Nanobody mutations against a DUF6894 domain-containing protein from Devosia

The starting design is a nanobody that meets its target, a DUF6894 domain-containing protein from Devosia, with all three CDR loops and part of its framework.

Target sequence, possibly one domain of the protein: MPRYFFHVVNGEFLPDAEGMEIDALDRVKAEAIRVAGEMIRDQGFKLWQTGRYDMYVVDEQNRTQLKLSFEAEDLTGELSGEPDTAMKGTG

Starting nanobody: QWQLVESGGGLVQAGGSLRLSCTASGFTVSTTLMGWYRQTAGNEREWVAFILSDGITLYADSVKGRFTISRDNAKNTVYLQMNSLKPEDTAVYYCAALGPGPRGSGSYTTYWGQGTPVTVSS

The two are predicted to dock like this:
Amino acid sequence: MPRYFFHVVNGEFLPDAEGMEIDALDRVKAEAIRVAGEMIRDQGFKLWQTGRYDMYVVDEQNRTQLKLSFEAEDLTGELSGEPDTAMKGTG
Amino acid sequence: QWQLVESGGGLVQAGGSLRLSCTASGFTVSTTLMGWYRQTAGNEREWVAFILSDGITLYADSVKGRFTISRDNAKNTVYLQMNSLKPEDTAVYYCAALGPGPRGSGSYTTYWGQGTPVTVSS
């Protein structure tokens, strides 16, 4: 049965030492979502500190099969009571 | 047996460049999760970069855009090109390979080189 490894980069590299045997790609995708969601939930403010969580799902030959990414951006400085130039740079 | 030999470290002025090399023996770099860590005195080793067999490269935020990891499969060697060096890049740089753990375990073993010192002066 194929084994997949769920390596994470969230300010640091967190290799998956064990991996998991999964025989269907849809199940690999479901597992990636479940694990990433649990890690982000359990690590609290870390995503706000790093701004990005990347998961690389890798097979036994170290070939990347899937990438799952989450971004966090704090926009509170751009919601002041007076207009400023912070949001106007997109033109 | 798995062995890693680093070279290319030295003293360089800020803004300069160095290329580190890591030559492997006992295994094939193209099928092994490999990369670079660095360590300053009194601190834990810090991840710098890794390369996957399909050519995907992973970098710590502090070096992204300045460092490039690559490999030469024919020479069984992994490289770290370090550009725009800063004094905070001063460290001992270690090549790392993730290989099989003890027989019957479900884990991996990290194999380390002896390290190559890099000093960046202002």

Binder Leu33, Trp47, Phe50 and Leu58 gather around target Phe13, which lies in a loop. In CDR2, Ser53 and Asp54 hydrogen-bond to the backbone of target Asn62 and Thr64 respectively, while Ile56 rests against target Tyr56 and Thr64. In CDR3, Leu98 touches target Pro15, and Tyr108 covers target Pro15 and Ala17.

Every structure and effect on binding described here comes from computation, not experiment. Mutations are always in the binder, and each mutant is compared with its parent, the best design so far.

1. Problem: Describe how the Asp54Ile mutant binds compared with the parent. Solution: It is predicted to bind more weakly. Asp54 in CDR2 hydrogen-bonds to the backbone of target Thr64, which an isoleucine side chain cannot do. That loss may be the cause, but the mutant cannot be placed reliably on the target.

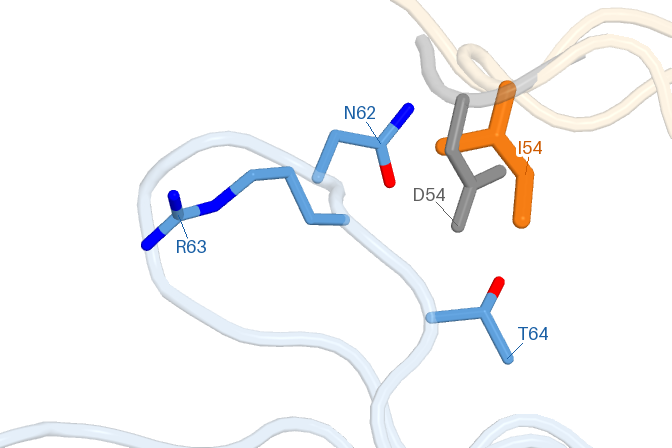
Asp54Ile near target Asn62, Arg63 and Thr64, with the old side chain gray, the new one orange and target residues blue. Each close-up shows one of several predicted models, with close polar atoms joined by dashes; a bond that most other predictions lack is treated as absent in the text.

2. Problem: If we swap in Asp54Ser, does the binder hold on any differently? Solution: Yes, it is predicted to lose hold, and its pose is uncertain. Serine is polar but shorter than aspartate and uncharged, so polarity alone seems insufficient beside target Thr64.

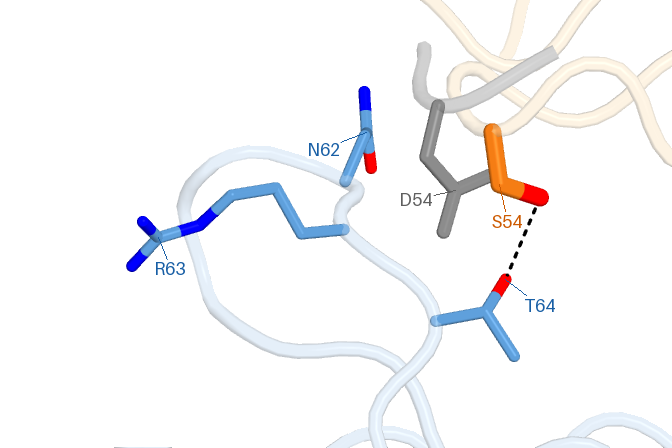
Asp54Ser near target Asn62, Arg63 and Thr64.

3. Problem: Does Leu33Tyr + Ser53Tyr + Asp54Ser + Ile56Asn strengthen binding? Solution: No, predicted binding gets weaker. These CDR1 and CDR2 mutations replace residues that meet target His7, Phe13, Tyr56, Asn62 and Thor64, and no dependable pose emerges. Asp54Ser is unfavorable alone, but the blame here cannot be apportioned.

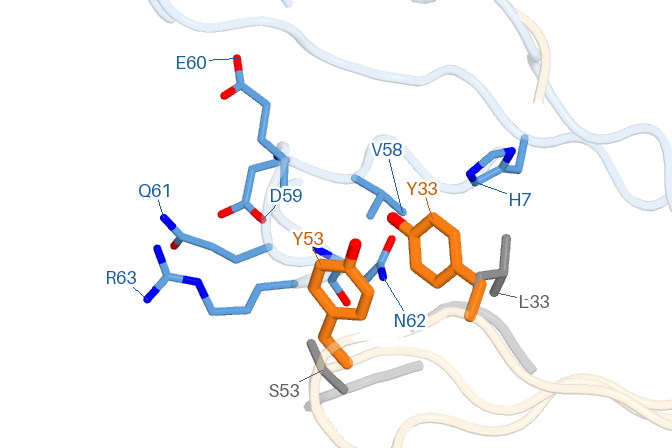
Leu33Tyr and Ser53Tyr laid onto the parent's pose, with target His7, Val58 and Asp59 through Arg63.

4. Problem: Describe how the Tyr108Lys mutant binds compared with the parent. Solution: It is predicted to bind more tightly and becomes the parent. In CDR3, lysine keeps tyrosine's contact with target Ala17, trades target Pro15 for Phe5, and hydrogen-bonds to the backbone of target Glu60. Its own backbone also bonds to that of target Ala17. A long, flexible side chain may fit better here, even though binder Leu98 leaves target Pro15.

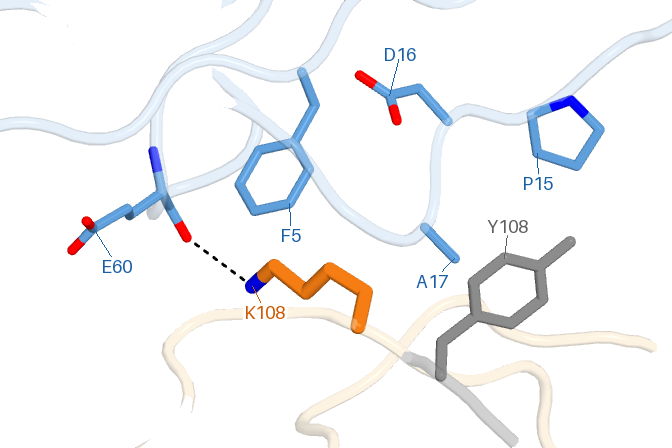
Tyr108Lys with target Phe5, Pro15, Asp16, Ala17 and Glu60.

5. Problem: If we swap in Lys108Gly, does the hold change? Solution: Yes, the modelled hold loosens. Glycine retains the backbone bond with target Ala17 but gives up the packing and the bond to target Glu60. Although contacts elsewhere also shift, this suggests that the side chain itself matters.

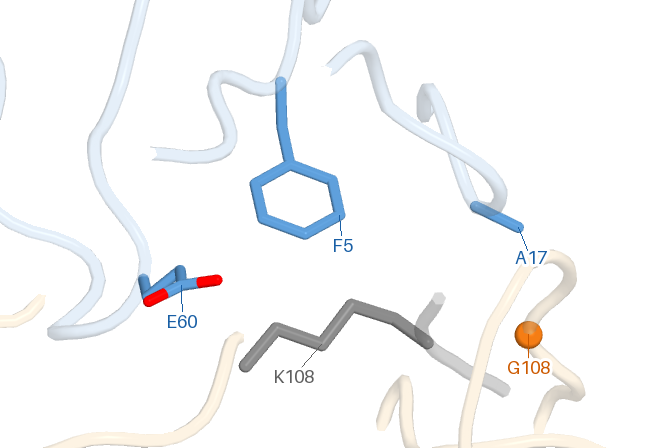
Lys108Gly with target Phe5, Ala17 and Glu60.

6. Problem: Does Asp54Thr strengthen binding? Solution: No, computed binding gets far weaker. In this parent, Asp54 hydrogen-bonds to target Thor64, whereas the mutant has no trustworthy placement. With isoleucine, serine and threonine all falling short, the site probably favors aspartate's carboxylate.

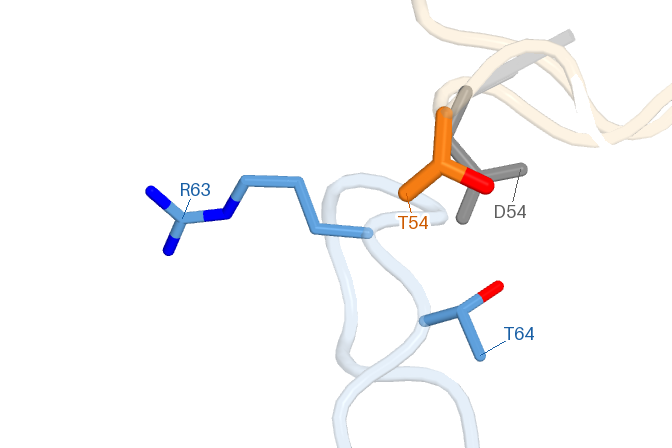
Asp54Thr beside target Arg63 and Thr64.

7. Problem: Describe how the Ser53Gln mutant binds compared with the parent. Solution: It is expected to bind more weakly. Glutamine still touches target Asn62 from CDR2 but loses serine's hydrogen bond to that residue's backbone. The longer side chain probably carries its polar group past the partner.

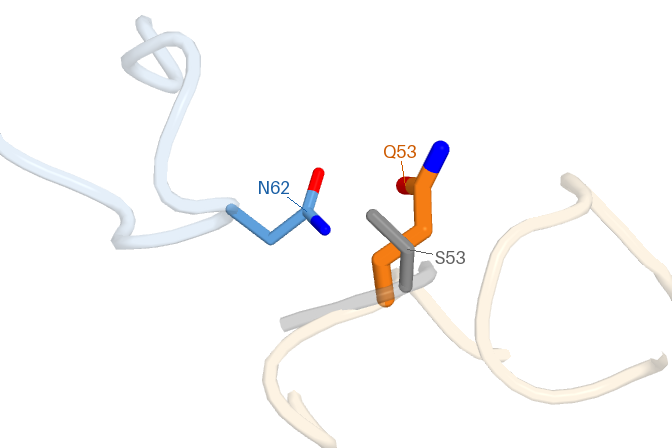
Ser53Gln beside target Asn62, with the parent laid onto the mutant's pose.

8. Problem: If we swap in Leu33Tyr, does the binder hold on any differently? Solution: Yes, its predicted grip weakens. Leucine in CDR1 lies against target His7 and Phe13. Tyrosine keeps target His7, reaches Val58 and Asn62, and hydrogen-bonds to Thor64, but leaves Phe13. Binder Ile56 also parts from target Tyr56. The new contacts apparently do not repay the lost packing against aromatic rings.

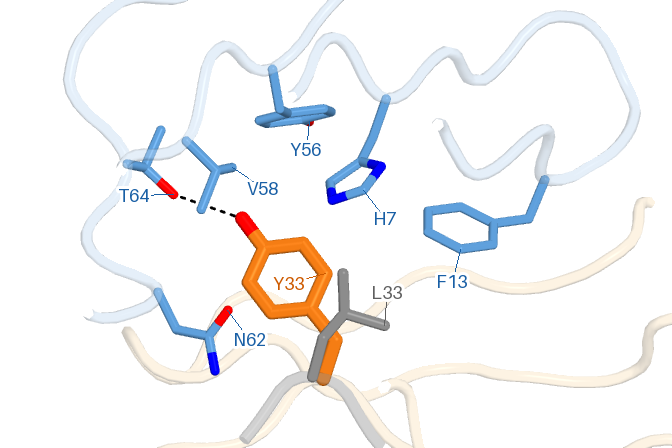
Leu33Tyr among target His7, Phe13, Tyr56, Val58, Asn62 and Thor64.

9. Problem: Does Leu33Asn strengthen binding? Solution: No, predicted binding gets far weaker, and the pose is unresolved. Asparagine resembles leucine in shape, but its polar amide is probably a poor replacement for hydrocarbon against the rings of target His7 and Phe13.

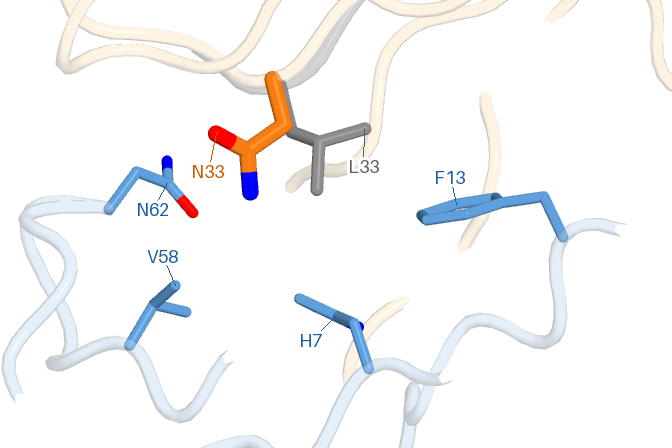
Leu33Asn laid onto the parent's pose, with target His7, Phe13, Val58 and Asn62.

10. Problem: Describe how the Leu33Phe mutant binds compared with the parent. Solution: It binds more weakly in the model. Like tyrosine, phenylalanine meets target His7, Val58 and Asn62 but misses Phe13. Binder Ser107 also loses touch with target Glu18. Position 33 seems to need a compact shape as well as hydrophobicity.

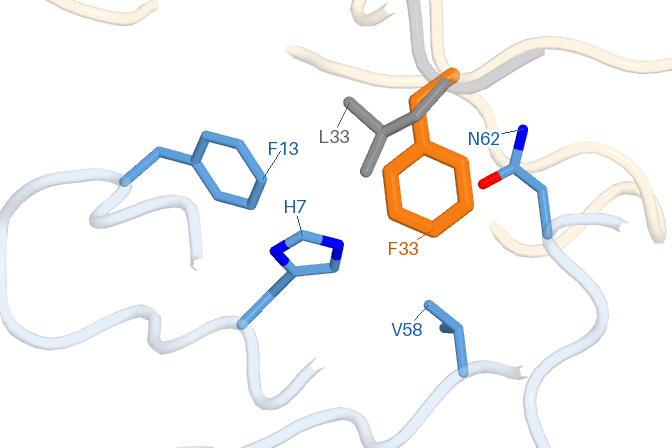
Leu33Phe among target His7, Phe13, Val58 and Asn62.

11. Problem: If we swap in Ser107Arg, does the hold change? Solution: Yes, the mutant is predicted to hold on better and becomes the parent. Serine in CDR3 simply rests against target Glu18, while arginine adds a salt bridge to it. Binder Leu98 also gains contact with target Ala17. Charge pairing is one possible cause, but the contacts cannot separate it from a shift in the loop.

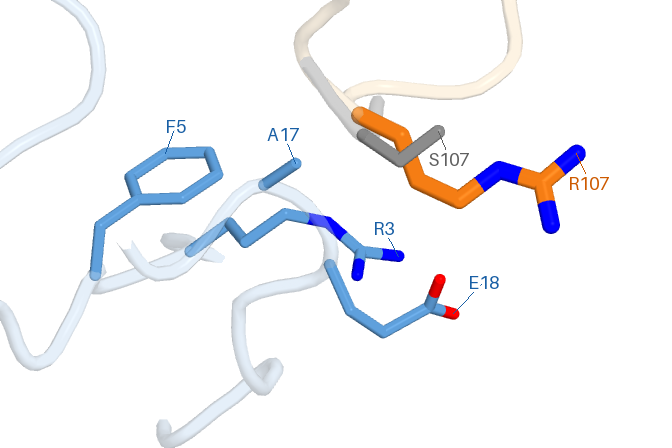
Ser107Arg with target Arg3, Phe5, Ala17 and Glu18.

12. Problem: Does Phe50Thr strengthen binding? Solution: Yes, it strengthens predicted binding and is carried forward. Both residues touch target Phe13 from CDR2, and binder Lys108 loses its bond to target Glu60, so the contacts do not explain the gain. The smaller threonine may relieve crowding around the target's ring.

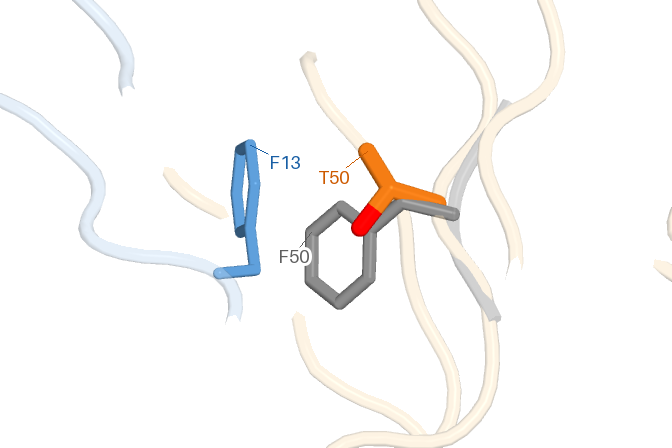
Phe50Thr beside target Phe13.

13. Problem: Describe how the Arg107Gly mutant binds compared with the parent. Solution: It is predicted to bind about as the parent does, so Arg107 stays. Glycine only grazes target Ala17 and Glu18 and forms no salt bridge. This casts doubt on the bridge as the reason for the earlier gain.

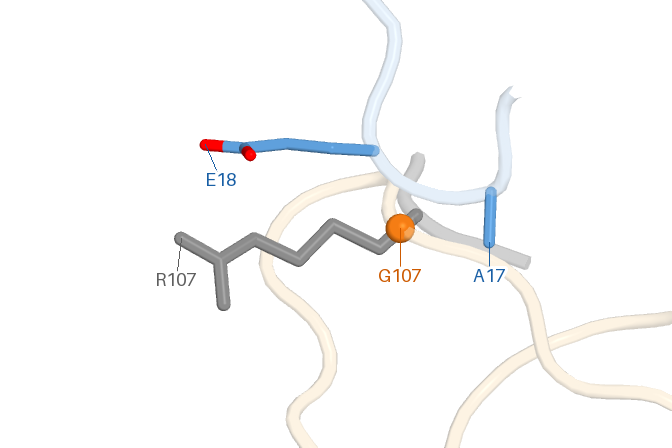
Arg107Gly near target Ala17 and Glu18.

14. Problem: If we swap in Leu33Ile + Gly99Asn + Lys108Met + Thr109Tyr, does the binder hold on any differently? Solution: Yes, its computed hold improves, and all four mutations enter the parent. Ile33 keeps leucine's contacts with target His7 and Phe13. Met108 lies against target Pro15 and Ala17, giving up target Phe5 and the backbone bond. CDR3 positions 99 and 109 make no lasting contact before or after. Binder Leu98 regains target Pro15, while binder Arg107 lets go of target Glu18. Better nonpolar packing is plausible, but no single mutation can take the credit.

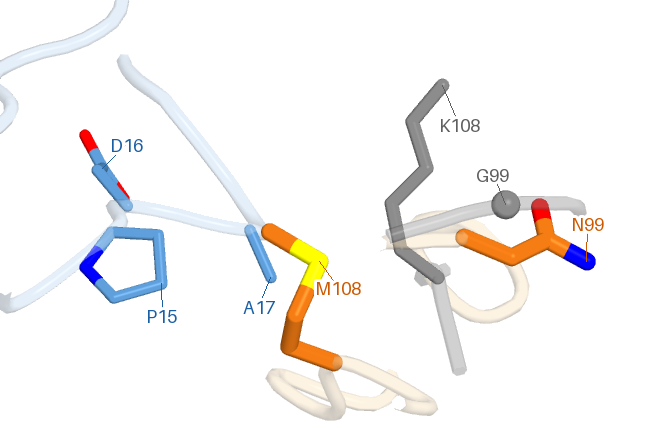
Lys108Met and Gly99Asn with target Pro15, Asp16 and Ala17, the parent laid onto the mutant's pose.

15. Problem: Does Met108Ser strengthen binding? Solution: No, modelled binding gets weaker. Methionine spans target Pro15 and Ala17, whereas serine merely brushes the latter. A short polar side chain presumably leaves this nonpolar patch uncovered.

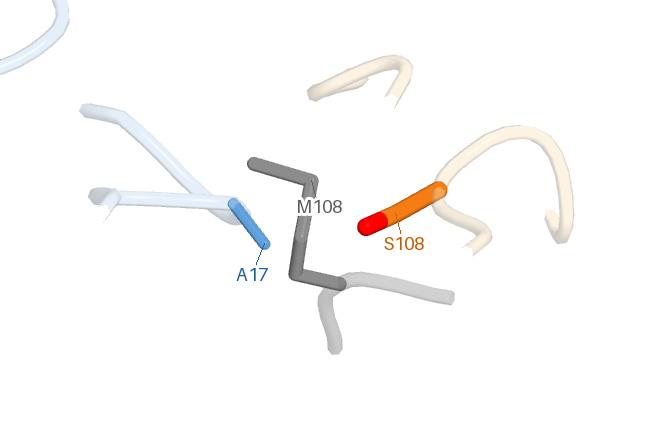
Met108Ser near target Ala17, with the parent laid onto the mutant's pose.

16. Problem: Describe how the Met108Val mutant binds compared with the parent. Solution: It is predicted to bind far more weakly. Valine keeps target Ala17 but loses Pro15. That alone does not explain so large a drop, since serine touches even less. Branching next to the backbone may strain CDR3.

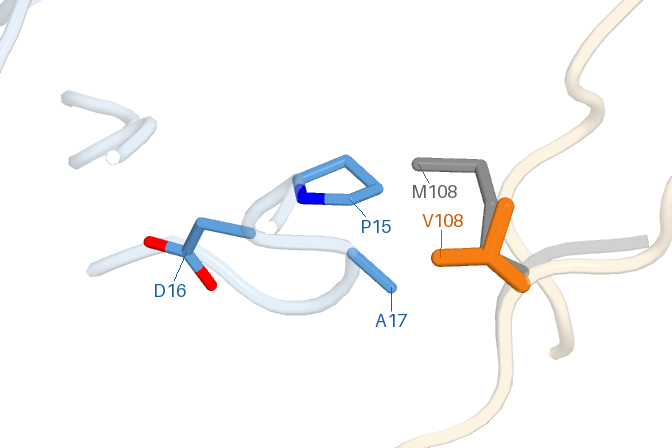
Met108Val with target Pro15, Asp16 and Ala17.

17. Problem: If we swap in Ile33Asn + Thr50Tyr + Pro100Met + Gly104Arg, does the hold change? Solution: Yes, the predicted hold is far weaker, with no credible pose. In the parent, Ile33 and Thr50 meet target Phe13, Pro100 skims target Ala17, and the Gly104 backbone bonds to target Glu18. Asn33 is a suspect, given Leu33Asn, but the four effects cannot be separated.

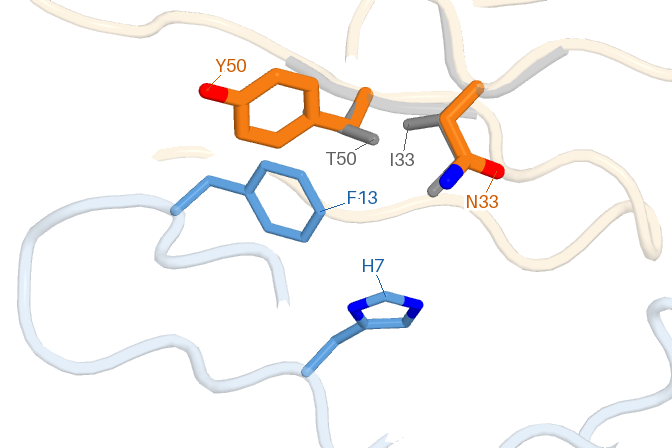
Ile33Asn and Thr50Tyr laid onto the parent's pose, with target His7 and Phe13.

18. Problem: Does Arg107Met strengthen binding? Solution: No, predicted binding stays about the same, and the parent is kept. Either side chain makes only glancing contact with target Ala17, which may be why the charge is dispensable. A new contact between binder Asp54 and target Asn62 brings no evident benefit.

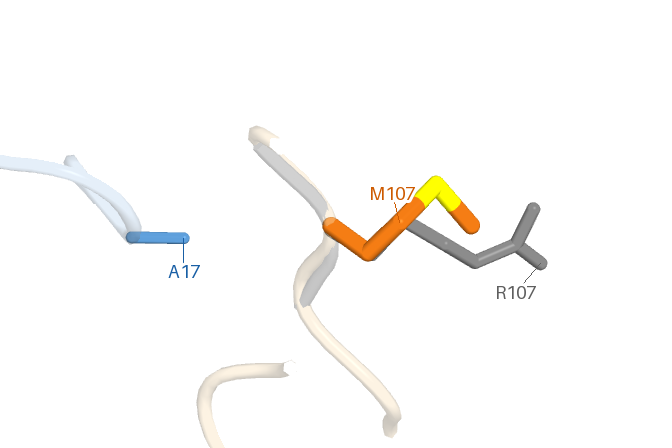
Arg107Met near target Ala17.

19. Problem: Describe how the Arg103Glu mutant binds compared with the parent. Solution: It is expected to bind much as the parent does and is not adopted. Arg103 in CDR3 lies against target Arg3 despite their like charges. Glutamate makes no steady contact, and binder Arg107 regains its salt bridge with target Glu18. Better electrostatics may be offset by lost packing.

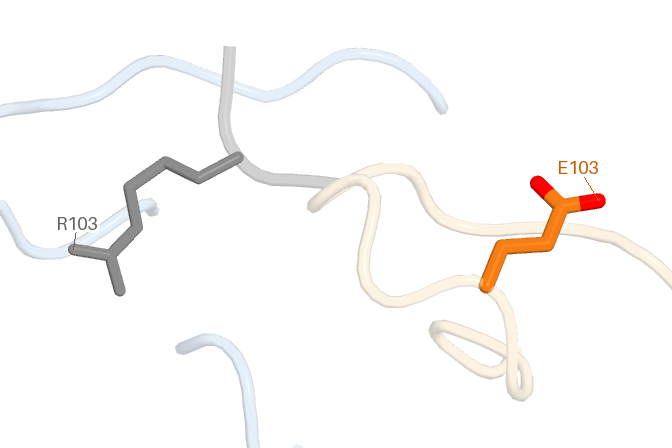
Arg103Glu with the parent laid onto the mutant's pose and no target residue near enough to draw.

The best design is the mutant from problem 14, which is predicted to bind far more tightly than the start and has a confidently modelled interface. Relative to the start, it carries Leu33Ile + Phe50Thr + Gly99Asn + Ser107Arg + Tyr108Met + Thr109Tyr.

Final nanobody: QWQLVESGGGLVQAGGSLRLSCTASGFTVSTTIMGWYRQTAGNEREWVATILSDGITLYADSVKGRFTISRDNAKNTVYLQMNSLKPEDTAVYYCAALNPGPRGSGRMYTYWGQGTPVTVSS

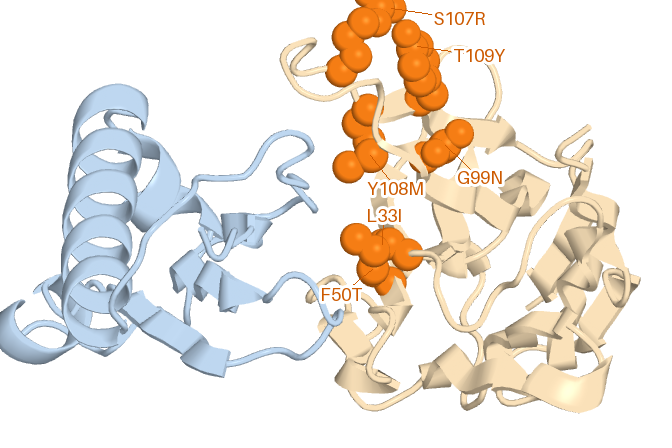
The final complex, with the target pale blue, the binder pale orange and side chains that differ from the start as orange spheres.

Against this target, the predictions favor a largely nonpolar cradle for target Phe13, built from binder Ile33, Trp47, Thr50, Leu52 and Leu58. Position 33 suits leucine or isoleucine, and position 50 does better with threonine than with phenylalanine. Along target Asn62 to Thor64, they favor a small serine at binder position 53 and aspartate at 54. Beside target Pro15 and Ala17, they favor a long, unbranched side chain at binder position 108, such as methionine. The backbones of binder Gly104 and Gly106 engage target Glu18, while charge at binder positions 103 and 107 appears to matter little in the final design. The predictions argue against aromatic rings or asparagine at 33, glutamine at 53, replacing Asp54, and short or beta-branched residues at 108.